Engineer: The starting design is a 126-residue nanobody against L-dopachrome isomerase from a Verrucomicrobiales bacterium, with each chain numbered sequentially.

Target: MPLLKIQVSEEVSSEKVEVLLERGTDLVVDLMGKPRGVVQVVVEPGMAMAFGGEAGNSALVELRSLGLPEDMARELSAGICGMLEGELGVPAERVFINFFDFPRPMWGWDGKTFG

Starting binder: DVQLVESGGGLVQAGGSLRLSCAASGFNIRSIDMYWGRQAPGKGREWVSGIFSPENFTAYASSVKGRFTISRDNAKNTLYLQMNNLKPEDTALYYCVKDNGPDGDEEPMFSDMHYWGQGTQVTVSS

This is the structural model for those sequences.
Amino acid sequence: MPLLKIQVSEEVSSEKVEVLLERGTDLVVDLMGKPRGVVQVVVEPGMAMAFGGEAGNSALVELRSLGLPEDMARELSAGICGMLEGELGVPAERVFINFFDFPRPMWGWDGKTFG
Amino acid sequence: DVQLVESGGGLVQAGGSLRLSCAASGFNIRSIDMYWGRQAPGKGREWVSGIFSPENFTAYASSVKGRFTISRDNAKNTLYLQMNNLKPEDTALYYCVKDNGPDGDEEPMFSDMHYWGQGTQVTVSS
């Protein structure tokens, strides 16, 4: 059950948002081995953002999951940065990614928890 | 030792039904997220359906939603896939898949990290 949340500084067309939702889903499925049916992706363009004290093309990414090994984070960081550079031209050095490994009781779905 | 033994495959005409079984041993199927995957000839592996512990949440690939039903019998330690209204594009080797658990001590790749059965062949003729 992964949740990929992507905030980017620049405005993004609705067409490119749809591409990012699909590419983000594919990336999580391929790299994390999670079932596609329980992957959620959120894209928030046009966010007021500064990186290193500068406005301009940057992103903040949060990836939450049930089960997220530390060695997986390096591959995910590279994959996420590659996607954002390829689709939006965001330089990898202007992307922070936070990874969260959740215990099952702290993840809710369908009015219940996994705990 | 963990074992997954799939059965119930076969040759069926389009529109027909099959029920796949996966007999599990070496772990309690109730406590583990379980999936069905498939691999069509010349294609990569595709996730088909999952049932998630402990509440038995179910999810399906869009291509099978409404036609396939995943279930488990905890007393028999067995996972099932009921396949209705079968189509030629459902032709594949079907695998029962055990998730390696939520702790994340395993390698991250889907196909390399999960315990897989040997599979059961489903062939749907037009």

How does it sit?

Analyst: Mostly on target loops. In CDR2, binder F52 touches target M1, P35, V38, W109 and F114, with binder F57 alongside. Binder Y35 and framework W47 rest on target P35, and CDR1's D33 forms a salt bridge with target R104. CDR3 contributes little, and its E107 lies near the like-charged target D71. Every structure and effect here is a model prediction, untested by experiment.

Engineer: Imagine the binder with S53→D + D103→E. How would its affinity compare?

Analyst: Lower, the model predicts, and no reliable pose emerges. Binder S53 hydrogen-bonded to target R104 through backbone, while CDR3's D103 had no stable partner. A new charge at 53 may fit poorly, but neither mutation is isolated.

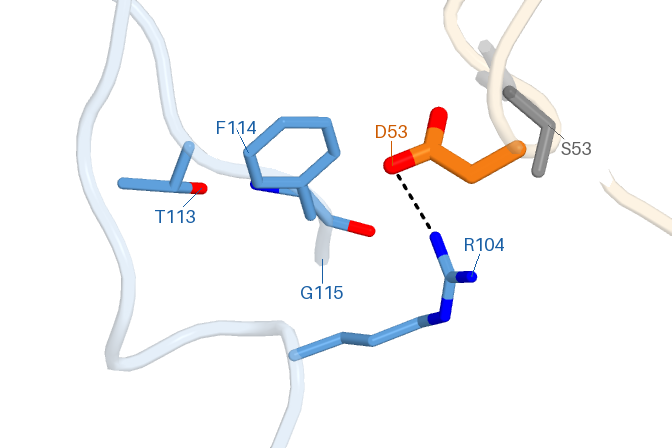
Binder S53→D near target R104 and F114, with the old side chain gray, the new one orange and target residues blue. Dashes in these pictures mark polar contacts in a single prediction; the description keeps to bonds found in a majority of the models.

Engineer: Would D99→Y + G104→Y disrupt binding?

Analyst: No, predicted binding improves, making this the current lead. These CDR3 positions were nearly idle. Now binder Y99 hydrogen-bonds to target K34, and binder Y104 packs against and hydrogen-bonds to target R104. Tyrosine suits such long, basic side chains, offering both a ring and a hydroxyl. The pose shifts, bringing binder P102 onto target G67 and P69, and binder D103 into a salt bridge with target K34.

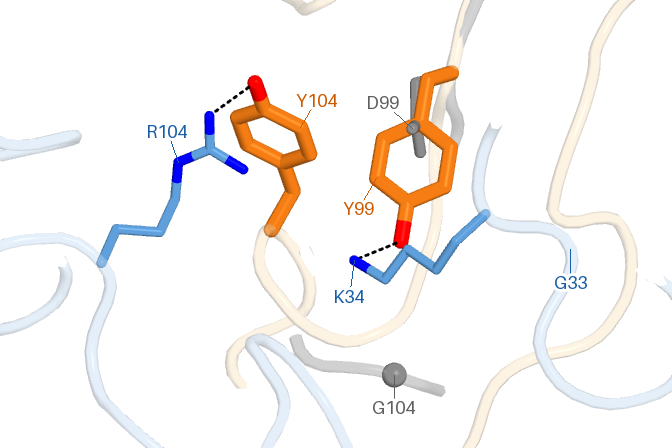
Binder D99→Y + G104→Y with target G33, K34 and R104.

Engineer: True or false: Y99→L + D103→E would cost some binding.

Analyst: True, a large predicted loss, with no dependable pose. Leucine cannot make binder Y99's hydrogen bond. Binder D103 paired with target K34 and R104, and glutamate keeps the charge but may reach too far.

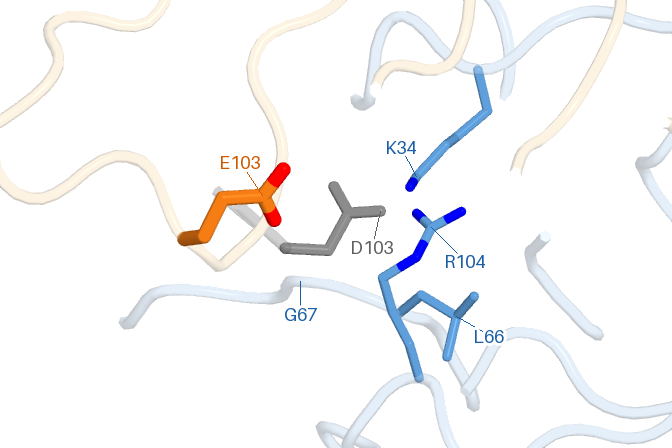
Binder D103→E beside target K34, L66 and R104.

Engineer: What consequence does E55→Y + F57→Q + H114→Q have?

Analyst: Binding is expected to weaken sharply, and the model cannot place the binder confidently. Binder E55 touched target K112, binder F57 covered target W109 through F114, and CDR3's H114 hydrogen-bonded to target G33's backbone. Polar glutamine may cover that aromatic patch poorly, though any of the three could be responsible.

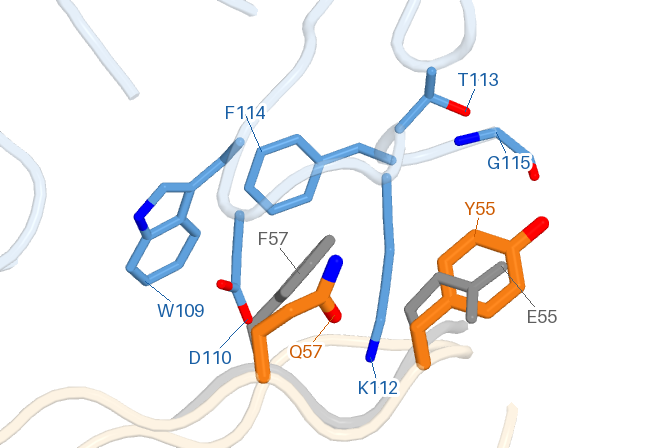
Binder E55→Y + F57→Q near target W109, K112 and F114.

Engineer: Does it bind better with P54→I + Y104→E?

Analyst: No, far worse in the prediction, without a trustworthy pose. Binder P54 lay against target F114 and G115, and its rigidity may shape CDR2. Glutamate could in principle pair with target R104, but it gives up the ring that packed there.

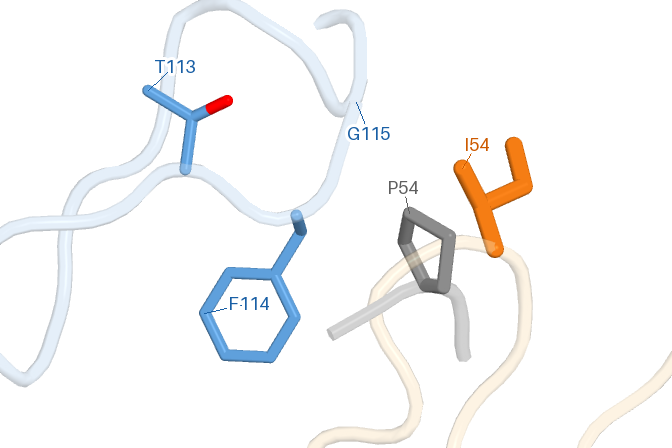
Binder P54→I beside target T113, F114 and G115.

Engineer: Suppose the current lead differs only by F52→M + F57→V + Y99→D. How does affinity compare?

Analyst: Computed affinity is much lower, and the pose is unresolved. Both binder phenylalanines touched target W109 and F114, and the replacements, though hydrophobic, probably cover less. Reverting binder 99 also removes the tyrosine that bonded to target K34.

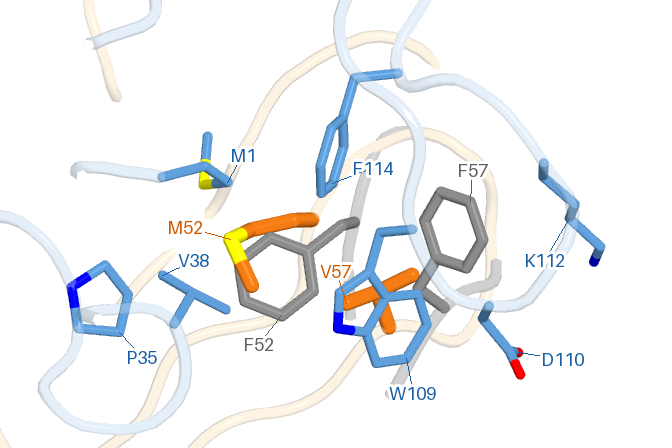
Binder F52→M + F57→V near target P35, V38, W109 and F114.

Engineer: Would Y35→Q + F52→L + Y99→R disrupt binding?

Analyst: Yes, severely by prediction, leaving no credible pose. Binder Y35 and F52 both pressed on target P35, and proline packs well against aromatic rings. Arginine at binder 99 may also be repelled by target K34.

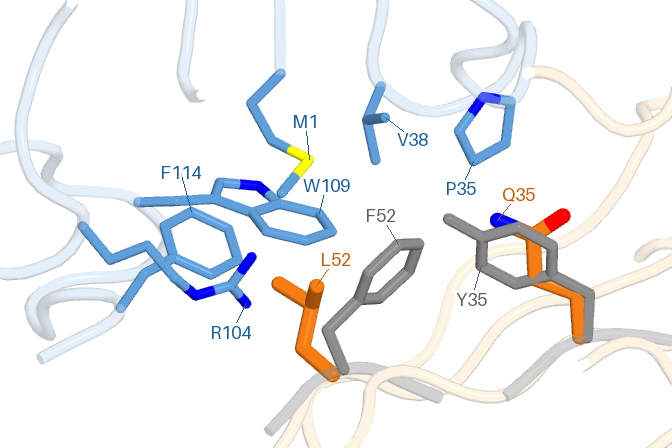
Binder Y35→Q + F52→L around target M1, P35 and V38.

Engineer: True or false: F52→I + F57→Y + P102→T gives up some binding.

Analyst: True, the modelled loss is large and the placement uncertain. Branched isoleucine may not fill binder F52's hydrophobic niche, tyrosine adds a hydroxyl near target W109, and threonine replaces the proline resting on target G67 and P69. Their effects can't be separated.

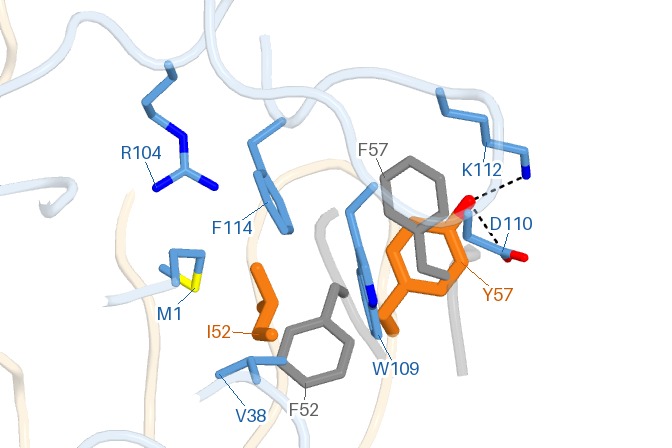
Binder F52→I + F57→Y near target V38, W109 and F114.

Engineer: What follows from S53→A + P54→G + D103→I?

Analyst: Much weaker predicted binding, with no settled pose. Isoleucine cannot form binder D103's salt bridges to target K34 and R104, and glycine may loosen CDR2 beside target F114. Alanine could in principle keep binder S53's backbone bond.

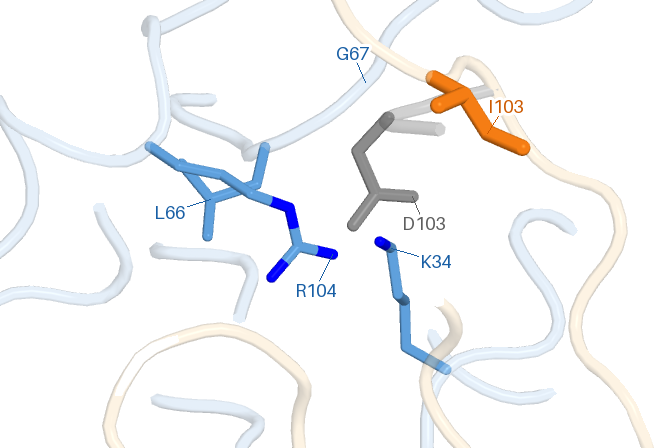
Binder D103→I beside target K34, L66 and R104.

Engineer: Is binding better with E55→S + F57→L + E107→Y?

Analyst: Yes, it is predicted to be better, and this becomes the current lead. Binder S55 touches target F114 instead of K112, and L57 retains target W109, K112 and F114, so a ring isn't essential there. Binder 107 has no stable contact before or after, though removing two acids might help near target D71 and D110. Some packing by binder F52, P54 and Y104 disappears, so contacts don't readily explain the gain.

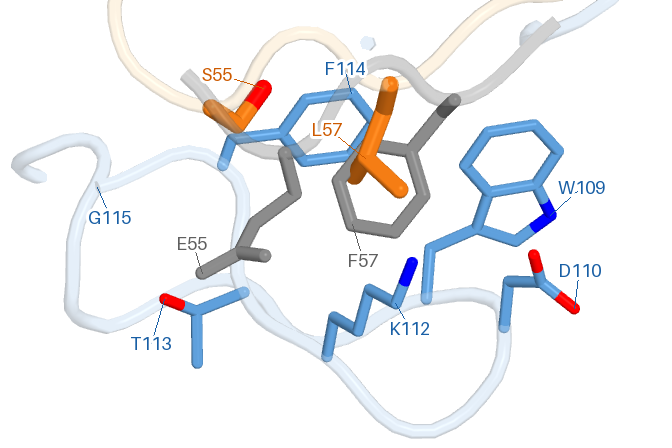
Binder E55→S + F57→L near target W109, K112 and F114.

Engineer: Picture S53→A + P54→G + D103→I on this lead. Where does affinity land?

Analyst: Lower, as modelled. Binder A53 loses the backbone bond to target R104, and G54 lets go of target G115. Binder D103 has no steady partner in this lead, and isoleucine only grazes target G67 and R104. Binder Y104 picks up target D101, F102 and P103, apparently without compensating.

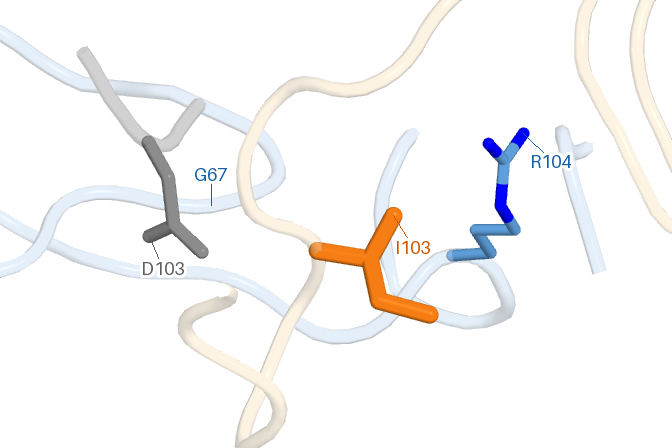
Binder D103→I near target G67 and R104.

Engineer: Would D103→I + H114→N interfere with binding?

Analyst: Yes, the predicted drop is large. Binder N114 keeps the hydrogen bond to target G33's backbone but loses histidine's packing there. Position 103 holds no steady contact either way. The ring may matter, but that small contact change hardly explains so large a fall.

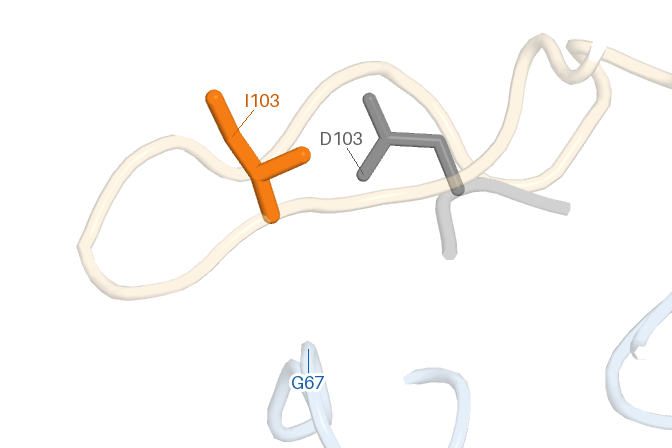
Binder D103→I near target G67.

Engineer: True or false: P102→G + D105→G + M113→L sacrifices binding.

Analyst: False, predicted binding is about the same, so the lead stays. Binder 102 releases target G67, P69 and M72, and 105 remains uninvolved. Binder L113 keeps target M32 but loses G33 and M72. Perhaps offsetting this, binder Y104 reaches target P69, while binder Y99 trades its bond to target K34 for one to M32's backbone and packs on G33.

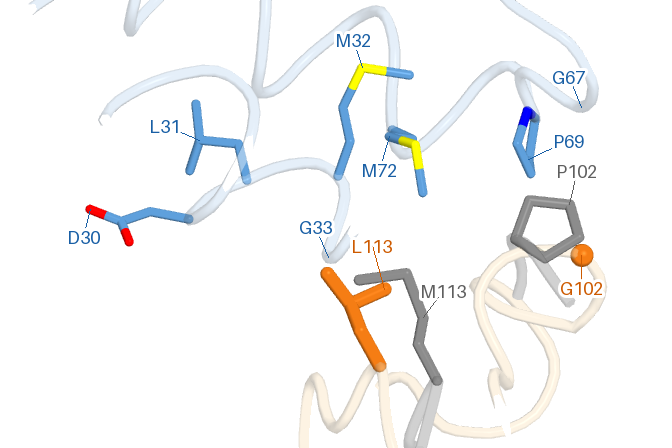
Binder P102→G + M113→L near target M32, G67, P69 and M72.

Engineer: What does Y99→K + P102→W do to binding?

Analyst: It becomes far weaker in the model. Binder K99 only brushes target M32 and G33, losing tyrosine's hold on target K34, a like charge. Binder W102 loses proline's contacts with target G67, P69 and M72. Glycine lost those too in an otherwise different, tolerated variant, so I suspect the lysine or tryptophan's bulk.

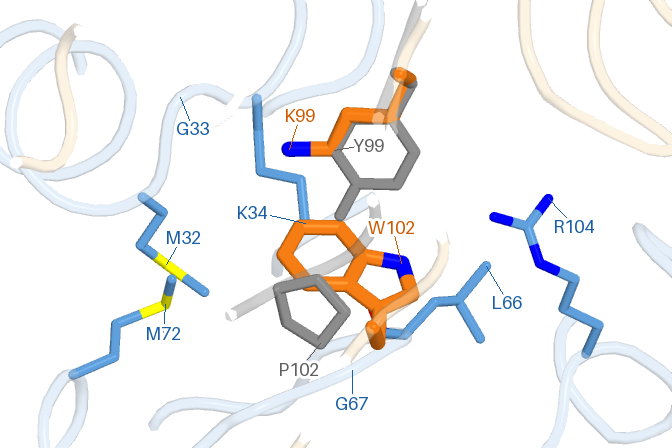
Binder Y99→K + P102→W near target K34, G67 and M72.

Engineer: Does S53→A + P108→T + M113→L bind better?

Analyst: Yes, predicted binding improves, and all three carry into the current lead. Binder A53 keeps the backbone bond to target R104, and 108 still makes no stable contact. Binder L113 holds target M32 and G33 but releases M72. Binder Y99 again moves its bond from target K34 to M32's backbone, and binder Y107 gains target P69. CDR3 may be seating better, though no single mutation can take the credit.

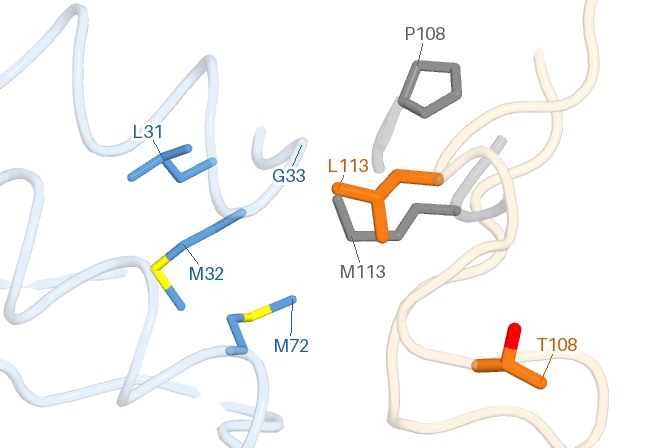
Binder P108→T + M113→L with target M32, G33 and M72.

Engineer: Imagine Y99→L + Y104→L + H114→V. How would affinity compare?

Analyst: Far lower by prediction, with no convincing pose. Binder Y99 and H114 hydrogen-bonded to the backbone of target M32 and G33, which leucine and valine side chains cannot do. Binder Y104 only skimmed target R104, so the other two look likelier causes.

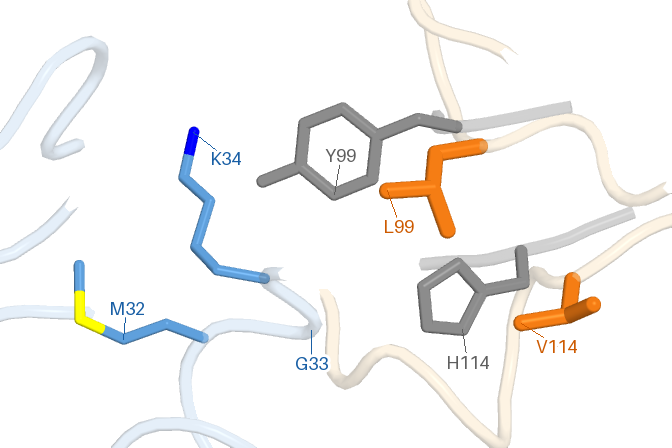
Binder Y99→L + H114→V beside target M32, G33 and K34.

Engineer: Which design comes out best overall?

Analyst: The one carrying S53→A + E55→S + F57→L + D99→Y + G104→Y + E107→Y + P108→T + M113→L. It is predicted to bind far better than the start, with moderate confidence in the interface.

Final binder: DVQLVESGGGLVQAGGSLRLSCAASGFNIRSIDMYWGRQAPGKGREWVSGIFAPSNLTAYASSVKGRFTISRDNAKNTLYLQMNNLKPEDTALYYCVKYNGPDYDEYTMFSDLHYWGQGTQVTVSS

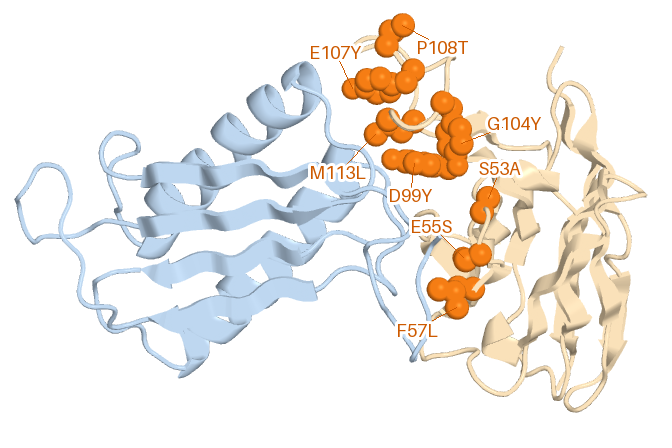
The final complex, with the target pale blue, the binder pale orange and side chains that differ from the start as orange spheres.

Engineer: So what does this target want from a binder?

Analyst: The predictions favor aromatics at binder 35, 47 and 52 around target P35, with F52 also reaching target M1, V38 and F114. Binder 57 suits leucine or phenylalanine against target W109, beside proline at 54 and small residues at 53 and 55. Target R104 pairs with binder aspartates 33 and 103.

In CDR3, they favor rings that can hydrogen-bond: binder Y99 and H114 along target M32 to K34, and Y107 at target P69, D71 and M72. Binder P102 and L113 add compact packing.

Avoid positive charge at binder 99, bulk at 102, and replacing F52, P54, Y99, D103 or H114. Those changes always appeared in designs predicted to be weaker, but always with other mutations, so each warning is an inference.